Student: The target is an antibiotic biosynthesis monooxygenase from Gammaproteobacteria: MNDTMQHHHVTLIPRGNKVTETYELLLQCAKQVSLKKNENGPISWCASYDENKKHFFVDALFPSQEAVEFHQKNLKPILENASELITAPPETIVRHVFSTAP

The starting binder is a nanobody: QVQLVESGGGLVQAGDSLRLSCAASGRTSNKVADGWFRQALGKEREFVAVIDSGYGPPYYTDSVKGRFTISRDNAKNTVYLQMNSLKPEDTAVYYCARMVLKERYRMDDPDDYNYWGQGTQVTVSS

Backbone model:
Amino acid sequence: MNDTMQHHHVTLIPRGNKVTETYELLLQCAKQVSLKKNENGPISWCASYDENKKHFFVDALFPSQEAVEFHQKNLKPILENASELITAPPETIVRHVFSTAP
Amino acid sequence: QVQLVESGGGLVQAGDSLRLSCAASGRTSNKVADGWFRQALGKEREFVAVIDSGYGPPYYTDSVKGRFTISRDNAKNTVYLQMNSLKPEDTAVYYCARMVLKERYRMDDPDDYNYWGQGTQVTVSS
């Protein structure tokens, strides 16, 4: 076992008039994650929105680096349009997970 | 240690194209982002374009979208910036940079980049 479980926290800041399109992009991502649920990818994946900051967040839990790479390949066609919707590349925070609970 | 060597800069006229190359050598993490930054005389270094070593999309600063394309050849460990429809405003020293992806990063933040090339001058006359 060479990998540890990872939590990814991703912040996306939509362009001023692209909030709805960013929301819809993230819905597409959720659908694609769900379609591949039994193959590989994250254990959990959620997207949320902070109305005060006008930021979207994605929080995903991955069992290994292999699952992260599968996820990136899985979402690549959907995310090719992301740069048109957000003001800058996403900010990403990766943490090693030492404990979980249902 | 990683060395980054830019090439392809020069003097061109408005509307022309240039292709910059950035060859990386030395020990390389398999999780990197490679980007181009530029610094015009009297200005701060600014983000131009970035691509990671994996499957993420490229990102561009707004002033170059539709005109510049970043690409990567993993076999040659080389990153390219195709610059079309050049404008005098694109005049700057262009720097290649590499970030080793870590626990917190922003791909447009020069402070997150570990390795920098020496820069190549691009001058666009009107």

How does it sit on the target?

Tutor: Every structure and binding effect here is computed rather than measured. Numbering runs sequentially along each chain, with no antibody scheme.

The binder's CDR3 lies along a target strand, where its E103 and Y105 form backbone-to-backbone hydrogen bonds with target V94 and T92, and its R104 forms a salt bridge with target E91. Binder F47, Y59, M107 and D108 gather around P89 in a target loop. In CDR2, Y55 rests against target Q72 and K73, and P57 against L79 on a target helix. Binder K31 hydrogen-bonds to target Q65, and framework D62 pairs with target R15. This design is our first parent sequence.

Student: Judge the D108F candidate: does predicted binding to the target drop?

Tutor: Yes, it drops. The CDR3 aspartate lies against target P89, and with phenylalanine there is no reliable placement of the binder. The ring may be too bulky here, but there are no trustworthy new contacts to confirm that.

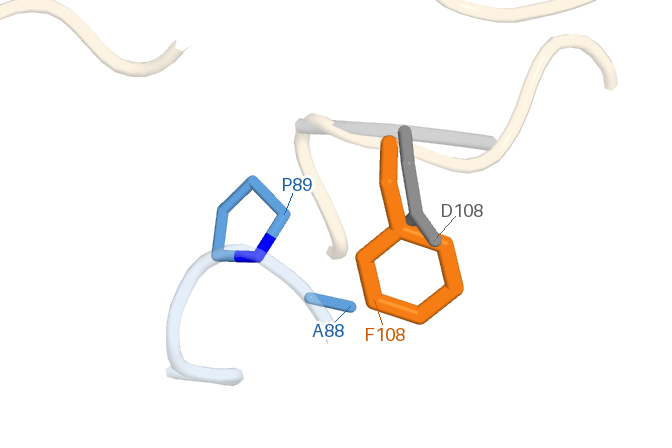
D108F near target A88 and P89, with the old side chain gray, the new one orange and target residues blue. Only one of the repeated predictions is pictured each time, with dashes for its possible hydrogen bonds; some don't hold up in repeat predictions, and the text doesn't count them.

Student: Is the S53A candidate predicted to be a stronger binder?

Tutor: No, it should bind about as well. Neither serine nor alanine at this CDR2 position keeps a consistent contact with the target, so the hydroxyl seems dispensable. The parent sequence retains serine.

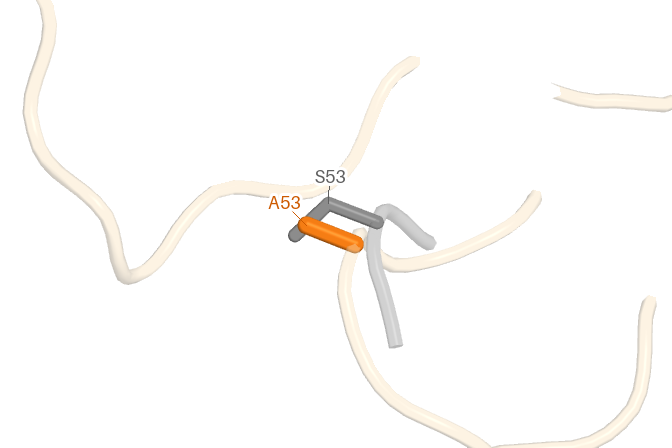
S53A, with no target residue close enough to be drawn.

Student: Would Y105P make the binder better?

Tutor: Probably not; it looks far worse. Y105 in CDR3 leans on target T92 and pairs with its backbone, whereas the proline candidate has no dependable pose. Proline lacks both the aromatic ring and a backbone NH, so it plausibly disrupts packing and strand pairing together.

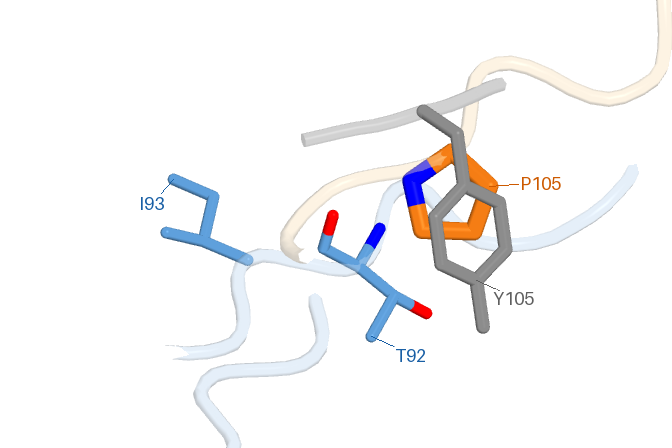
Y105P laid onto the earlier design's pose, beside target T92 and I93.

Student: Is R106V expected to keep, gain or lose binding?

Tutor: It is likely to lose binding. This CDR3 arginine rests against target E91, and with valine the binder's position becomes uncertain. A long, positive side chain may suit that acidic neighbour better than a short, branched hydrocarbon does.

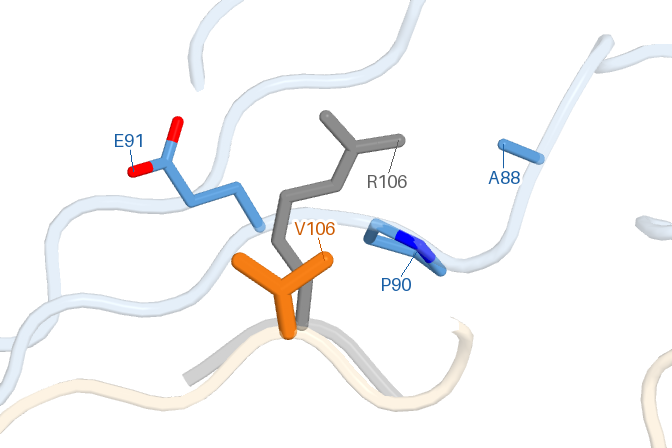
R106V with target A88, P90 and E91.

Student: Judge L101R: does modelled binding drop?

Tutor: No, it climbs, and L101R enters the parent sequence. The CDR3 leucine has no lasting target contact, while arginine reaches target Q65 with a hydrogen bond. Binder R104 also ends up near the like-charged target R95. The gain could come from the new bond or from replacing an unused greasy side chain with a polar one.

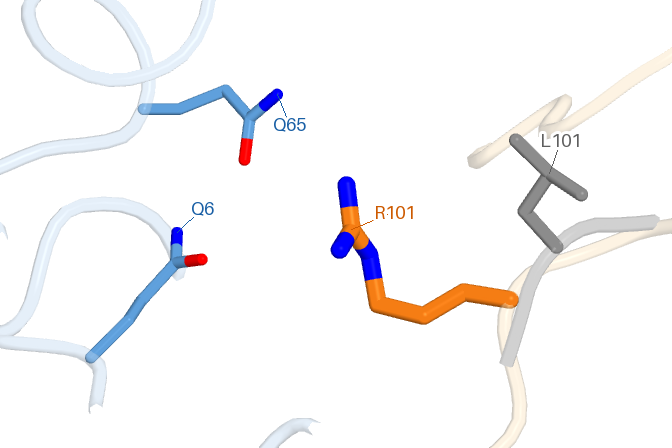
L101R with target Q6 and Q65.

Student: Is the M107A candidate a stronger binder in the predictions?

Tutor: No, it comes out weaker. Both methionine and alanine touch target P89 from CDR3, but alanine offers much less nonpolar surface, which probably loosens the fit. Binder R104 no longer sits close to target R95, yet separating those positive charges does not rescue the candidate.

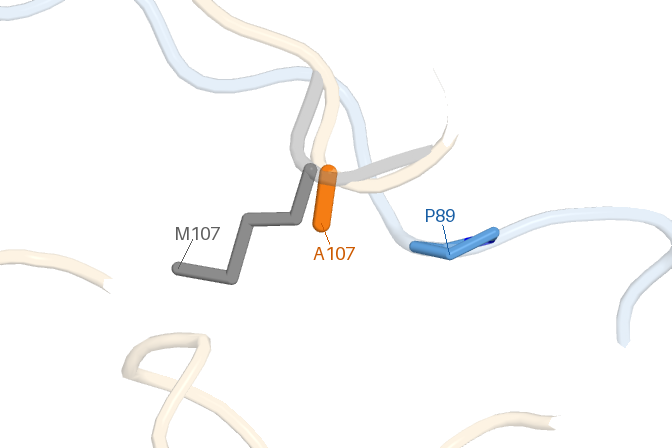
M107A beside target P89.

Student: Would E103Y improve the binder?

Tutor: Probably not; it looks worse. In the current parent sequence, this CDR3 glutamate pairs with the backbone of target V94 and also lies against target R95, forming a salt bridge. Tyrosine keeps the backbone bond, touches target I93 and R95, and hydrogen-bonds to the latter. Those contacts apparently cannot replace the charge pair.

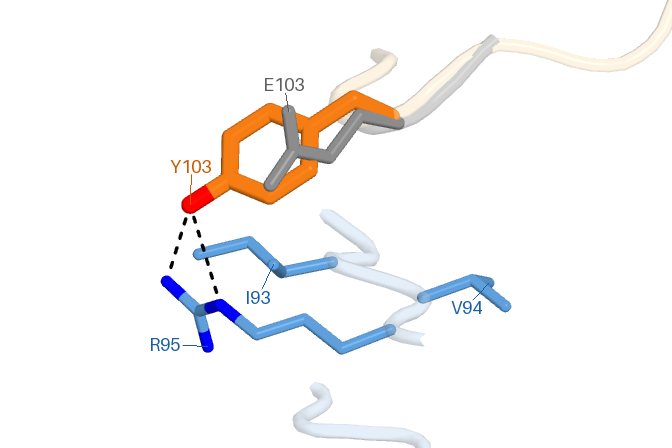
E103Y with target I93, V94 and R95.

Student: Should we expect D52I to keep, gain or lose binding?

Tutor: Expect a large loss. D52 in CDR2 only grazes target Q72, and the isoleucine candidate cannot be placed with confidence. So slight a contact does not explain the result. The aspartate might instead help hold the binder's own loops in shape.

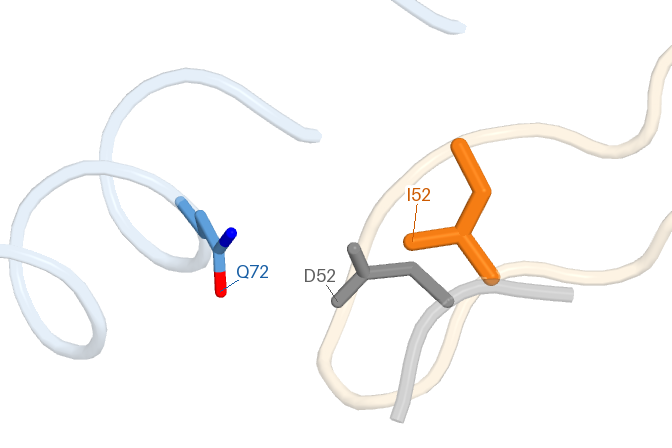
D52I near target Q72.

Student: Judge the R101S candidate: does computed binding fall?

Tutor: No, it holds steady. Serine gives up the hydrogen bond to target Q65 and finds no stable replacement. That suggests the earlier gain at this CDR3 position owes more to exchanging leucine for something polar than to the bond itself. R101 stays in the parent sequence.

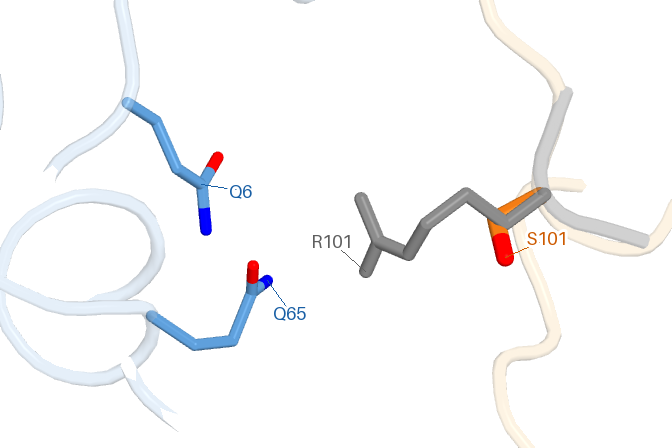
R101S with target Q6 and Q65.

Student: Is P57L predicted to bind more strongly?

Tutor: Yes, much more strongly, so it joins L101R in the parent sequence. Proline in CDR2 touches target L79, while leucine covers both L79 and E80. Nearby, binder Y55 leaves target K73, meets L79 and gains a backbone hydrogen bond to K76. A longer hydrophobic side chain and a freer backbone probably let the loop settle against the helix.

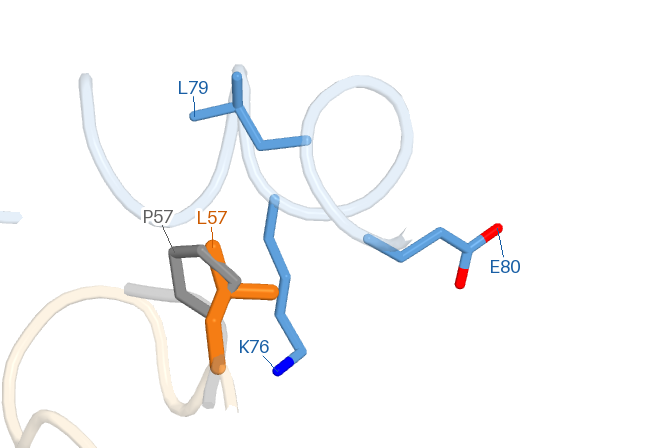
P57L with target K76, L79 and E80.

Student: Would L57I make the binder better?

Tutor: Probably not; it looks unchanged, and leucine stays. Isoleucine still meets target L79, although the contact with target E80 and the bond from binder Y55 to target K76 disappear. Hydrophobic packing on L79 therefore seems more important than either.

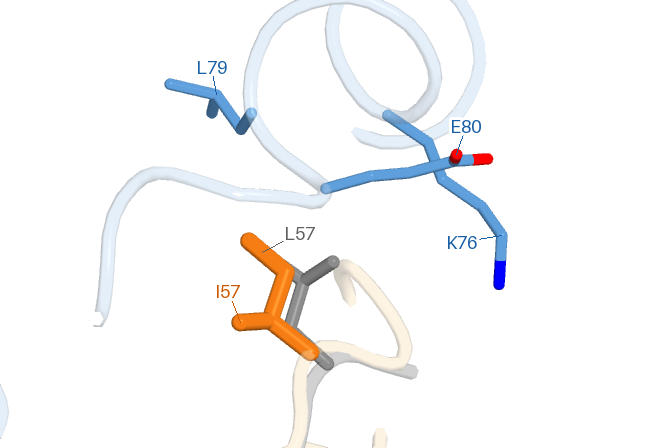
L57I with target K76, L79 and E80.

Student: Is the R104P candidate likely to keep, gain or lose binding?

Tutor: It is likely to lose a great deal. Proline preserves this CDR3 position's contact with target I93 but drops the salt bridge to E91. Binder E103 also loses its backbone bond to target V94 and its packing against R95, and binder F47 parts from target P89. Proline seems to distort the paired strand as well as removing a charge.

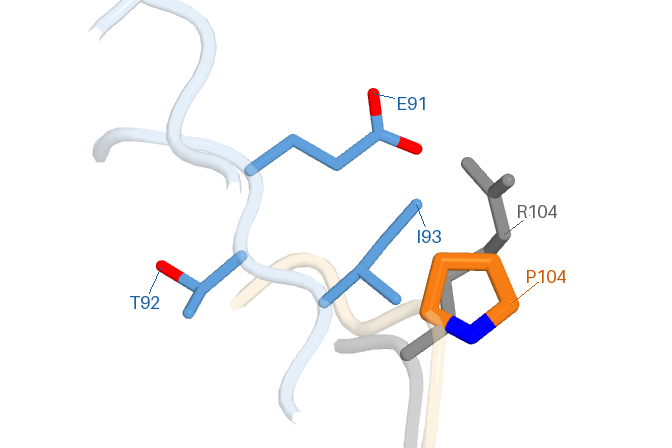
R104P with target E91, T92 and I93.

Student: Judge Y105R: does predicted binding drop?

Tutor: Yes, it drops sharply. Tyrosine's packing and backbone bond with target T92 give way to arginine's packing and salt bridge with target E91. Meanwhile binder F47, E103 and R104 stop resting against target P89, R95 and I93, respectively. The new charge pair appears to come at the cost of CDR3's alignment.

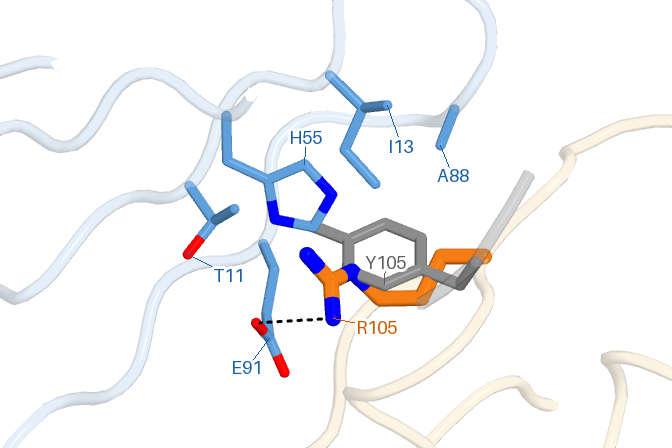
Y105R with the old binder laid onto the new pose, showing target T11, I13, H55, A88 and E91.

Student: Is the R104L candidate expected to be a stronger binder?

Tutor: No, a weaker one. Leucine touches target E91 and I93 but cannot form arginine's salt bridge with E91. The surrounding contacts survive, which may be why it costs less than proline. Both changes point to a role for the positive charge.

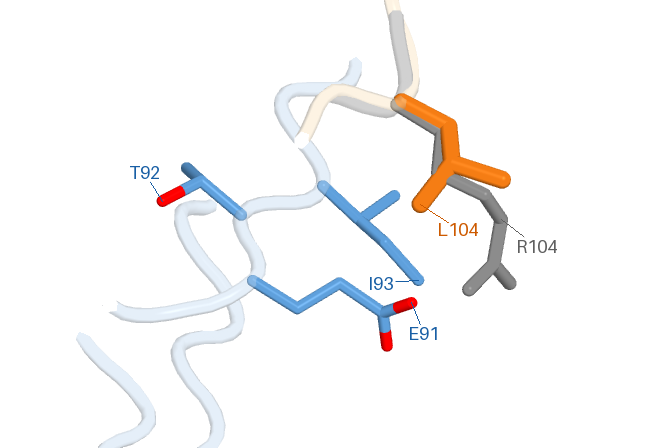
R104L with target E91, T92 and I93.

Student: Would G54L give a better binder?

Tutor: Probably not; it looks much worse. The CDR2 glycine just brushes target Q72, and leucine lies more fully against it, so the contacts alone do not explain the loss. The loop may need glycine's small size or its unusual backbone angles.

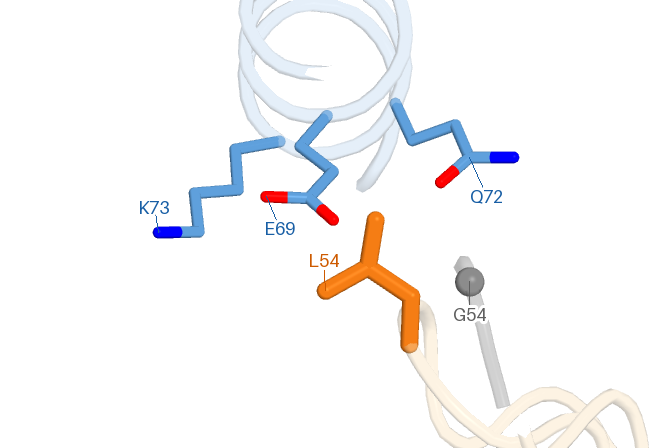
G54L with target E69, Q72 and K73.

Student: What is the expectation for Y59W: binding kept, gained or lost?

Tutor: Likely kept. The CDR2 tyrosine covers target S83, P89 and P90. Tryptophan extends that to A82, I86 and A88, and binder R101 recovers a bond to target Q65 that the current parent sequence lacks. The broader footprint brings no clear benefit, so Y59 remains.

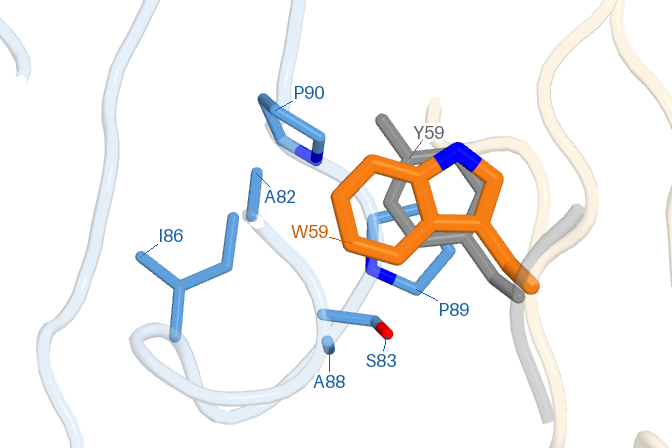
Y59W with target A82, S83, I86, A88, P89 and P90.

Student: Judge the L57K candidate: does modelled binding fall?

Tutor: Yes, steeply. Lysine stays against target E80 and hydrogen-bonds to its backbone, but abandons L79. Binder Y55 also leaves target L79 for K73 and K76, while binder R101 bonds to target Q65. The added contacts seem a poor exchange for covering L79, which both leucine and isoleucine do.

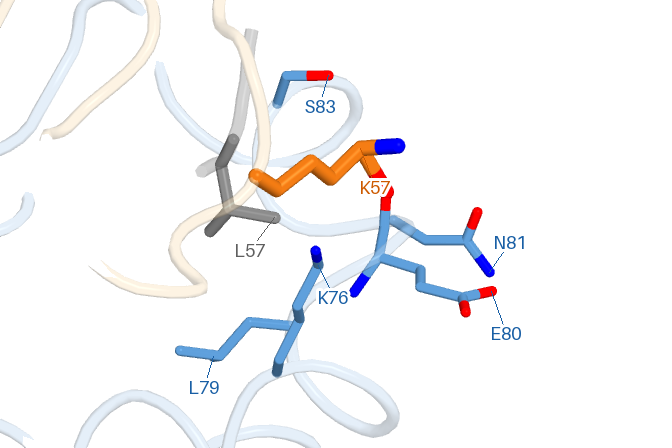
L57K with target K76, L79, E80, N81 and S83.

Student: Is Y55D predicted to make a stronger binder?

Tutor: No, a weaker one. The CDR2 tyrosine spans target Q72 and L79. Aspartate keeps the Q72 contact and the backbone hydrogen bond to target K76, and now lies against that lysine, but misses L79. Here too, nonpolar cover seems worth more than an opposite charge nearby.

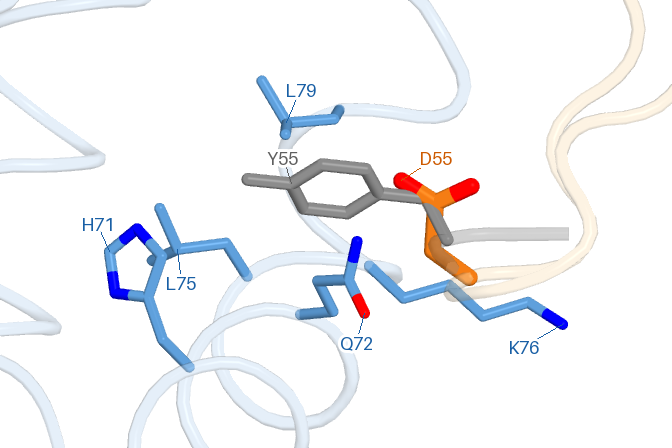
Y55D with target H71, Q72, L75, K76 and L79.

Student: Which design comes out best overall?

Tutor: The one carrying P57L+L101R, which has a confidently modelled interface and is predicted to bind far better than the start: QVQLVESGGGLVQAGDSLRLSCAASGRTSNKVADGWFRQALGKEREFVAVIDSGYGLPYYTDSVKGRFTISRDNAKNTVYLQMNSLKPEDTAVYYCARMVRKERYRMDDPDDYNYWGQGTQVTVSS

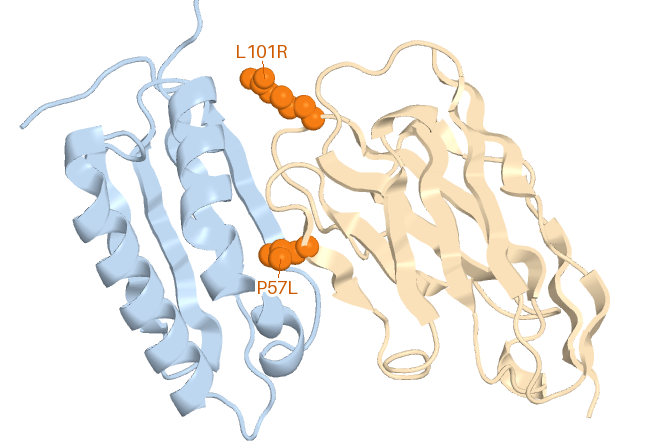
The whole final complex, with the target pale blue, the binder pale orange and the side chains changed by P57L+L101R as orange spheres.

Student: What does this target want from a binder?

Tutor: The predictions favor a grip on three neighbouring patches. On the helix, target L79 wants nonpolar cover from leucine or isoleucine at binder position 57 and tyrosine at 55. Along the strand, CDR3 should pair with the backbone of target T92 and V94, with tyrosine at binder position 105 and with binder E103 and R104 facing the opposite charges of target R95 and E91. Binder R106 is best kept beside E91 too. Around target P89, the predictions favor keeping binder M107 and D108, with tyrosine or tryptophan at 59. Framework F47 touches that proline and framework D62 pairs with target R15, though no candidate tests either. At binder position 101, a polar side chain appears sufficient.

The predictions argue against proline at binder positions 104 and 105, charged replacements that uncover target L79, and bulky hydrophobic residues in place of binder D52 or G54, however little those two touch the target. They also disfavor adding a contact at the expense of the existing strand pairing or its salt bridges.